# Designing a minibinder against a Shewanella DUF4844 domain-containing protein

This site on the Shewanella DUF4844 domain-containing protein is a mostly helical surface where leucines and valines lie among acidic and polar side chains. A binder has to cover the greasy parts without leaving the nearby charges buried and unpaired. All structures and binding outcomes here come from computer prediction, not from measurement.

Target sequence: MHLRYLWFVVLMYLLTSCSFGEEQVLKMNDQVVTKLEVLLAEKKFIEDPVIMYPGAPDDATRISAEVIVNDLTSRILLGIVENPTKDFVLSQFKLTIGQFGSFDSEDADRALRYMERIMDILGIKSSDDLFNEWRYGFEPAENTNKSLN

Starting binder, 92 residues: MSEALREILEEIEELGEEVRELYAEAEALRESGESDEEAKARIRARGHAFRDRVFALARRASSDPELRPHFIFLLSQLIEIMTLIREVGDEV

Predicted complex (target, then binder):
């Protein structure tokens, strides 16, 4: 009797888990395109007192960081034509986050704020921990090994 | 008009023509009713190569100082080509 209920619960959980991976379809409209174009046109990585960002340390670094974010934004604009999904956008963020590994933490965090703005424009509510994992969780297994060993 | 702008506009026009030709091939294959998986694979591979070309042109437009003032216009042309590439994939 209890095993039959457990099988129903497991089956319902598995059905829920299968639908849990359903892709979110994004809206591509004139307002989205216009807002992304506004982002593309902005001079990036300059001082921003509202968010306490001091700007990139020199103009060469600023331009390098700006090109990375502009390339990301254009890849998203082009790619959502073919694949208008949250998973696609997050995959492009993951690639771009890696390009900021050699930058100062303030510049990398500024880049994440540009990505958050892209999420807001596209109606994406969560990065599914992508930004937190990048900031804090790059070496949790290494730390665990050091502690246990 | 700068030489860089003329060159990229010519490349975009040529790419658009090639994609329209590929679309006609995909449409003809679909209308034939043949189950030719090798032909479908060739068309898909060509579409992916055109998609890679679109991304390369967009990257050039965003990074070249002579092209950057025209980037939004150039990107709008590339979005139209990307839309047609998606339609090629839908045909096969």

The starting binder meets the target with helices 2 and 3. Each mutant is made from the best design so far and compared with it. Residues belong to the binder unless marked as the target's.

1. R51->M with I79->T ranks far worse. R51, on helix 2, forms a salt bridge with target E82, which methionine cannot do. On helix 3, threonine brings a hydroxyl to where I79 grazes target L78 and V81. The mutant has no reliable pose, and either swap could be responsible.

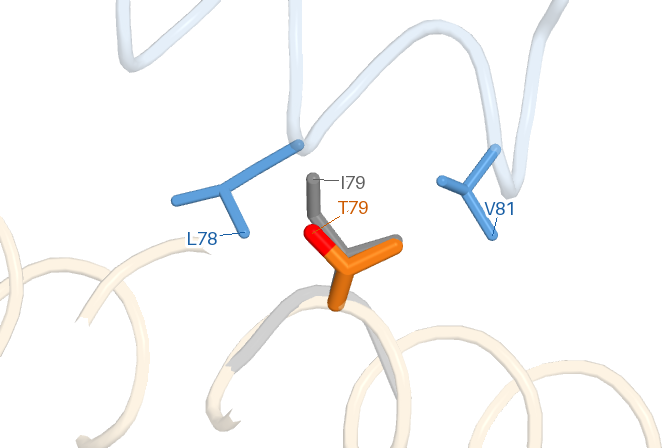
I79->T near target L78 and V81, with the mutant laid onto the earlier pose (old side chain gray, new one orange, target residues blue). Dashes in these pictures mark polar contacts in a single prediction; the text follows the consensus of the predictions, so the two can differ.

2. With A58->I and L78->F, predicted affinity falls sharply. A58 on helix 2 and the binder's own L78 on helix 3 both just brush target L78. Enlarging both may crowd that leucine, though the binder's placement is too uncertain to tell.

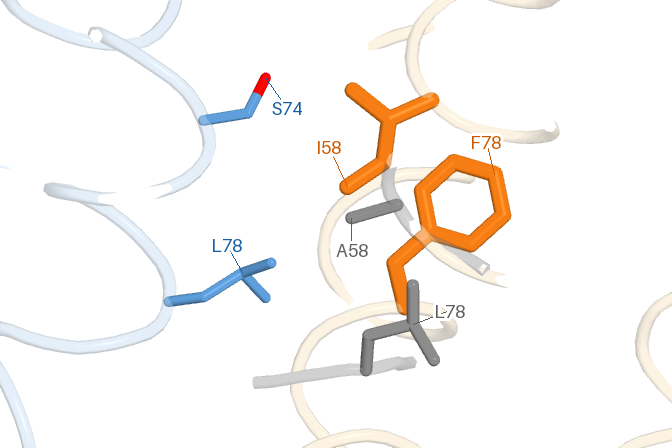
A58->I and L78->F beside target S74 and L78.

3. L75->A makes the modelled interaction much weaker. L75, on helix 3, rests against target S74, L77 and L78. Alanine probably leaves a hollow in this largely nonpolar contact, and the swap alone is enough to lose a well-defined pose.

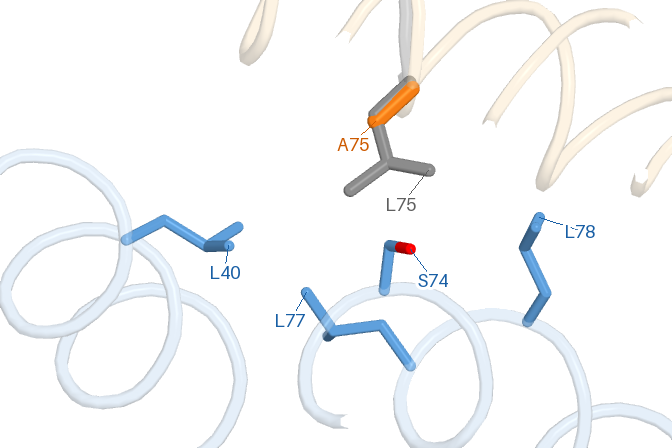
L75->A overlaid on the earlier pose, with target L40, S74, L77 and L78.

4. A58->G plus I79->L ranks much worse. Glycine removes the methyl group near target L78 and may loosen helix 2, while leucine reshapes the side chain near target L78 and V81. With no dependable pose, the two effects cannot be separated.

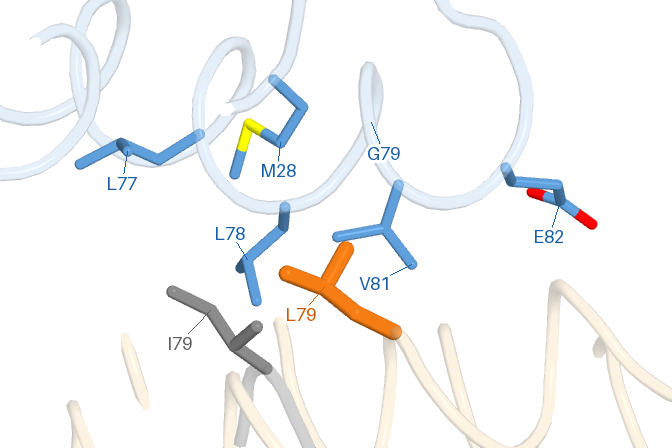
I79->L overlaid on the earlier pose, with target residues including L77, L78 and V81.

5. Predicted affinity falls with F55->M and L75->M. F55, on helix 2, lies against target R75 and L78, and L75 covers that same leucine. Methionines are nonpolar but flexible, so they may hold this patch less firmly. The resulting pose is uncertain.

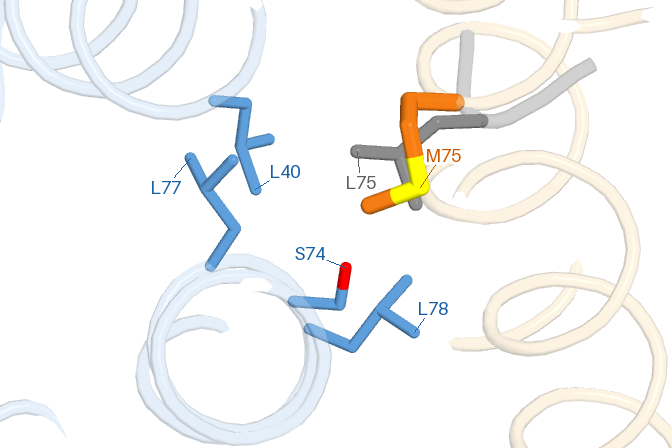
L75->M among target L40, S74, L77 and L78.

6. A24->E with T83->F ranks better and becomes the best design so far. On helix 3, T83 hardly reaches target V81, whereas the phenylalanine ring settles against it. I72 also gains contact with target A41. Position 24, on helix 1, has no lasting target contact before or after, so the added nonpolar cover at 83 is the likelier cause, though neither swap is tested alone.

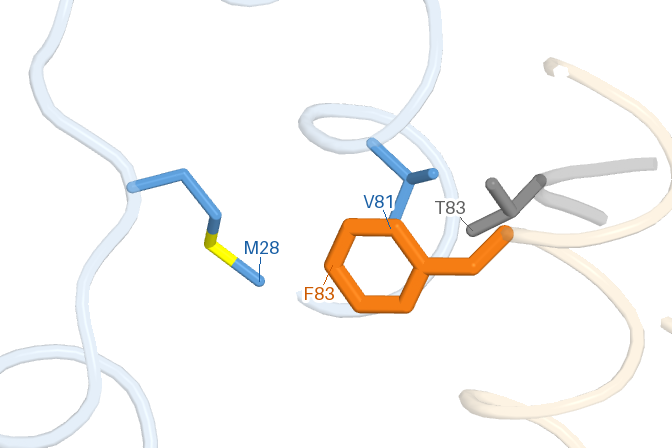
T83->F next to target M28 and V81.

7. The modelled interaction gets far weaker with L75->Y and R86->A, and no convincing pose emerges. Tyrosine may be too bulky for leucine's place against target S74 and L78. Alanine, further along helix 3, cannot keep the hydrogen bond from R86 to the backbone of target V81.

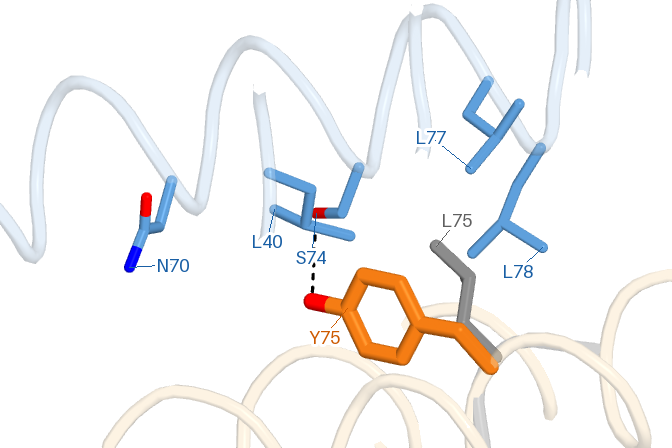
L75->Y with target L40, N70, S74, L77 and L78.

8. A58->L alone ranks far worse. Alanine only skims target L78, and with leucine the binder has no settled placement. Together with the isoleucine and glycine mutants, this suggests a tight space suited to a small, helix-favoring residue.

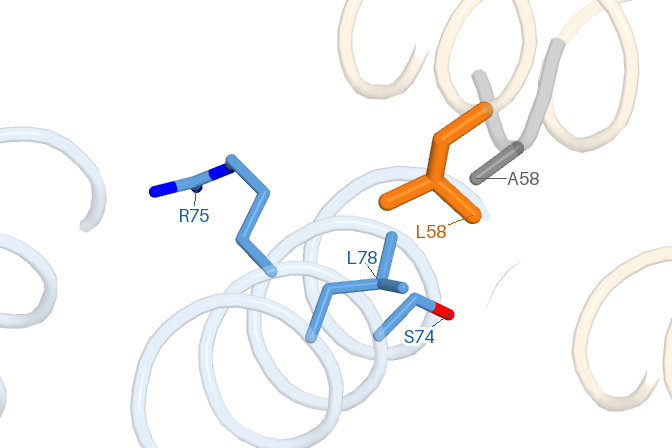
A58->L near target S74, R75 and L78.

9. L75->I with R86->L sends predicted affinity steeply down. Isoleucine branches closer to the backbone than leucine and may fit target S74 and L78 less well. Leucine at 86 has no side-chain hydrogen bond to offer target V81. The pose is too doubtful to show which matters more.

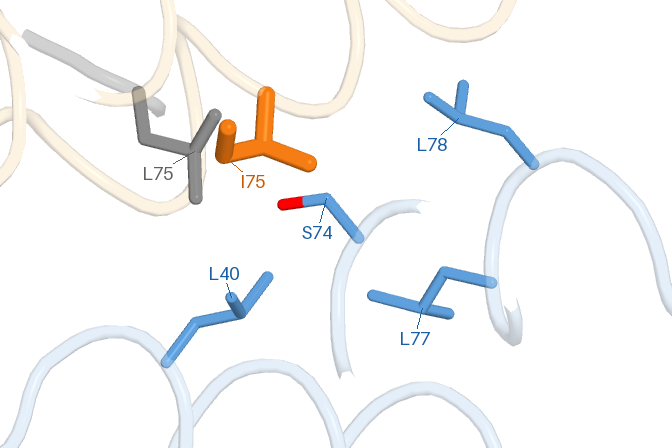
L75->I facing target L40, S74, L77 and L78.

10. R51->H and F83->A together rank much worse, with no trustworthy pose. Histidine is shorter than arginine and mostly neutral, making it a poor substitute in the salt bridge to target E82. Alanine gives up the ring that covers target V81.

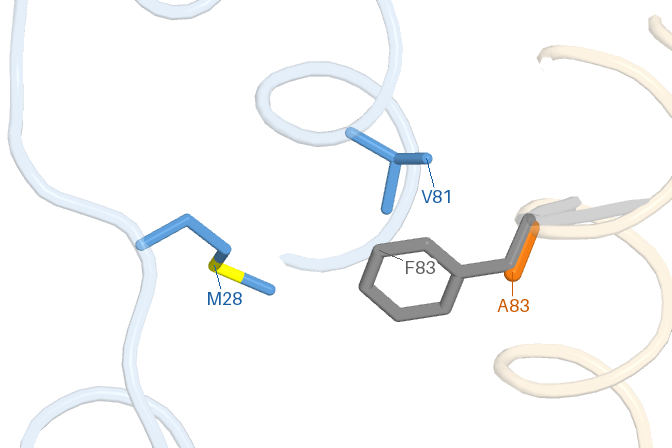
F83->A overlaid on the earlier pose, with target M28 and V81.

11. With I72->V and I79->L, predicted affinity rises sharply, and this is now the best design so far. On helix 3, V72 keeps isoleucine's contacts with target L40 and A41 and adds E37. Where I79 meets target L77, leucine also reaches target V33 and L78, and L75 gains target L40. The helix seems to seat more fully on the nonpolar surface, although the credit cannot be divided. The result points to A58->G as the trouble in mutant 4, but the backgrounds differ.

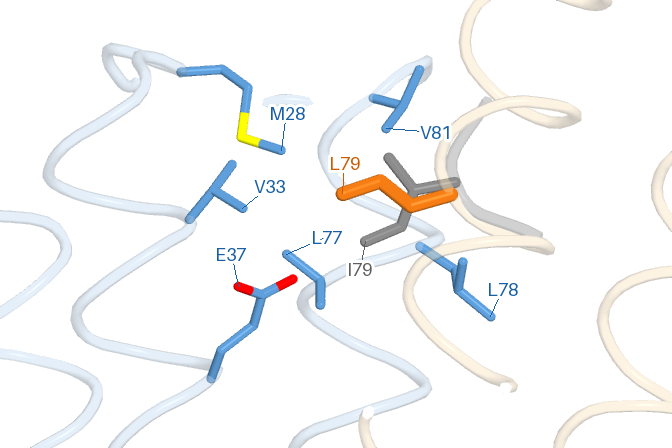
I79->L among target residues including V33, L77 and L78.

12. R51->Y with V72->S makes the modelled interaction far weaker, and the binder shifts. Position 51 trades its salt bridge with target E82 for contact with target V67. The small, polar serine loses valine's hold on target E37, L40 and A41. Elsewhere, V54 leaves target L78, L79 leaves target V33 and R86 leaves target E82. Both swaps plausibly remove anchors.

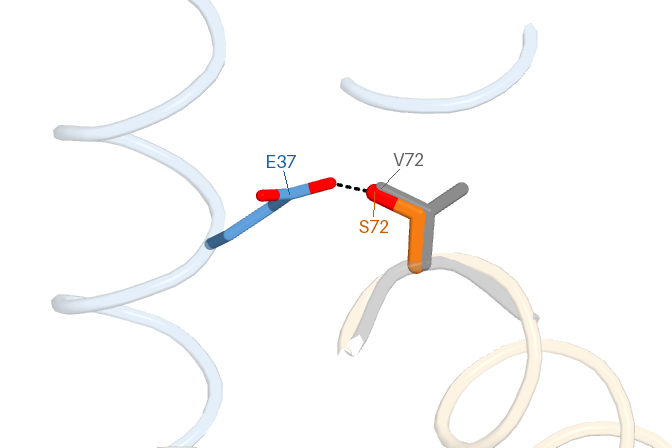
V72->S near target E37, with the old binder laid onto the new pose.

13. F71->L ranks better and is carried forward. F71, on helix 3, lies against target L40, N70 and S74, and leucine keeps only N70. However, S62 on helix 2 now touches target D71 and hydrogen-bonds to it. Removing the ring may let helix 2 settle close enough to give that carboxylate a partner.

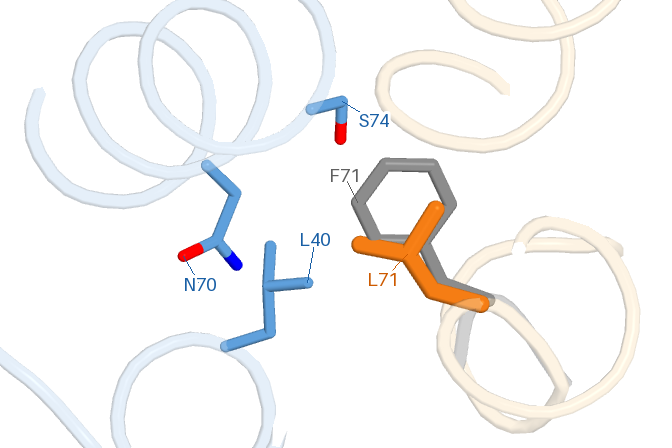
F71->L beside target L40, N70 and S74.

14. Predicted affinity drops a long way with L71->Y and M82->F. Tyrosine puts a ring back beside target N70. On helix 3, rigid phenylalanine replaces a methionine that fits along target L78, V81 and E82. Crowding is plausible at either place, but there is no firm pose to confirm it.

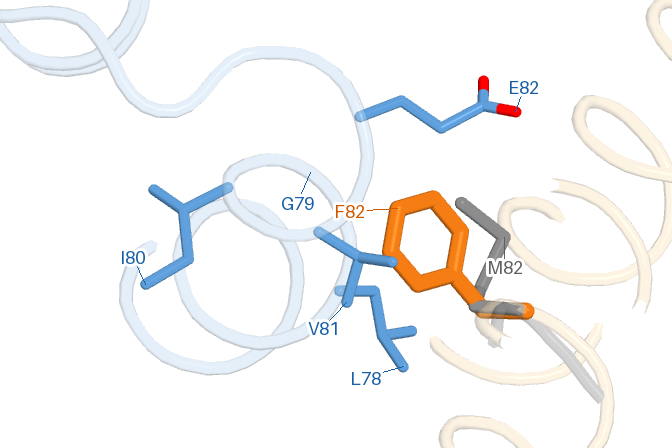
M82->F overlaid on the earlier pose, with target residues including L78, V81 and E82.

15. R59->H with V72->K ranks about the same, so the best design so far stands. On helix 2, R59 only grazes target D71, while histidine hydrogen-bonds to it. Lysine keeps valine's contact with target E37 but loses A41, and M82 loses target E82. The gain and losses may cancel, with lysine's long aliphatic stem partly standing in for valine.

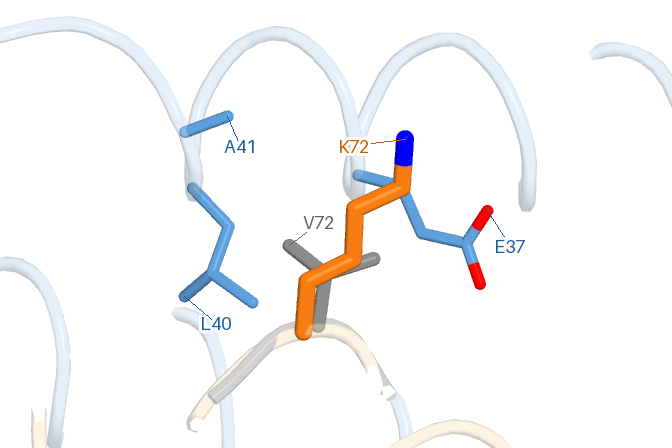
V72->K with target E37, L40 and A41.

16. L79->H plus R86->I leaves the modelled interaction much weaker and the pose unresolved. Histidine brings a polar ring to leucine's greasy setting among target V33, L77 and L78. Isoleucine lacks the reach and charge of R86, which lies along target V81 and E82.

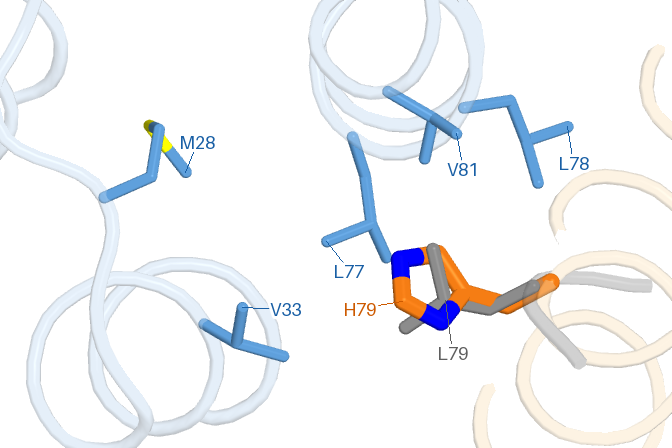
L79->H among target M28, V33, L77, L78 and V81.

17. R68->V with R86->I ranks far worse, without a credible pose. R68, in a loop, leans on target V67, which the shorter valine may not reach. R86 again leaves its place along target V81 and E82. Every mutant replacing R86 fares badly, though each carries a second swap.

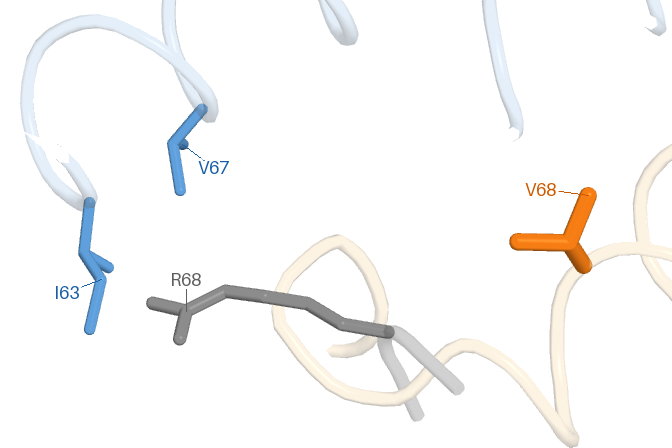
R68->V overlaid on the earlier pose, with target I63 and V67.

The best design overall is mutant 13, carrying A24->E, F71->L, I72->V, I79->L and T83->F. It ranks far better than the start, and its interface is predicted with confidence.

Final sequence: MSEALREILEEIEELGEEVRELYEEAEALRESGESDEEAKARIRARGHAFRDRVFALARRASSDPELRPHLVFLLSQLLEIMFLIREVGDEV

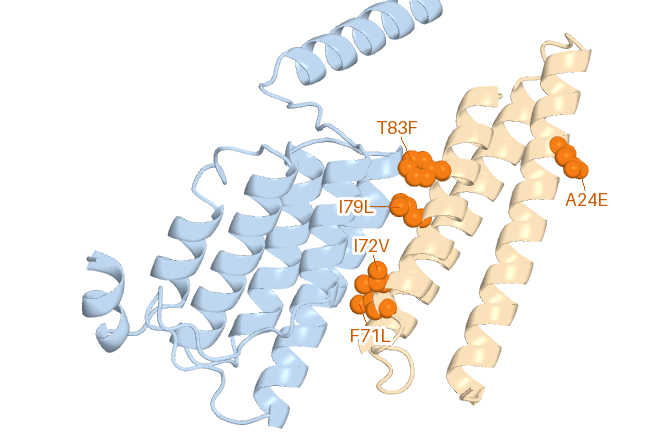
The final complex, with the target pale blue, the binder pale orange and side chains that differ from the start as orange spheres.

The predictions favor a closely fitted nonpolar face over target L77, L78 and V81. Leucines at 75 and 79 form its center and extend to target L40 and V33, respectively. F55 and M82 also cover target L78, and F83 covers target M28 and V81. At the edge, leucine is preferred to phenylalanine at 71. Valine suits 72, where lysine is tolerated alongside R59->H.

Around this face, the predictions favor R51 pairing with target E82, S62 hydrogen-bonding to target D71, and the long arginines at 68 and 86 lying against target V67 and V81, respectively. They argue most directly against shrinking L75 or enlarging A58. Polar residues at 79, a ring at 82 and replacing R51, R68 or R86 also look unfavorable, though that evidence comes only from paired swaps.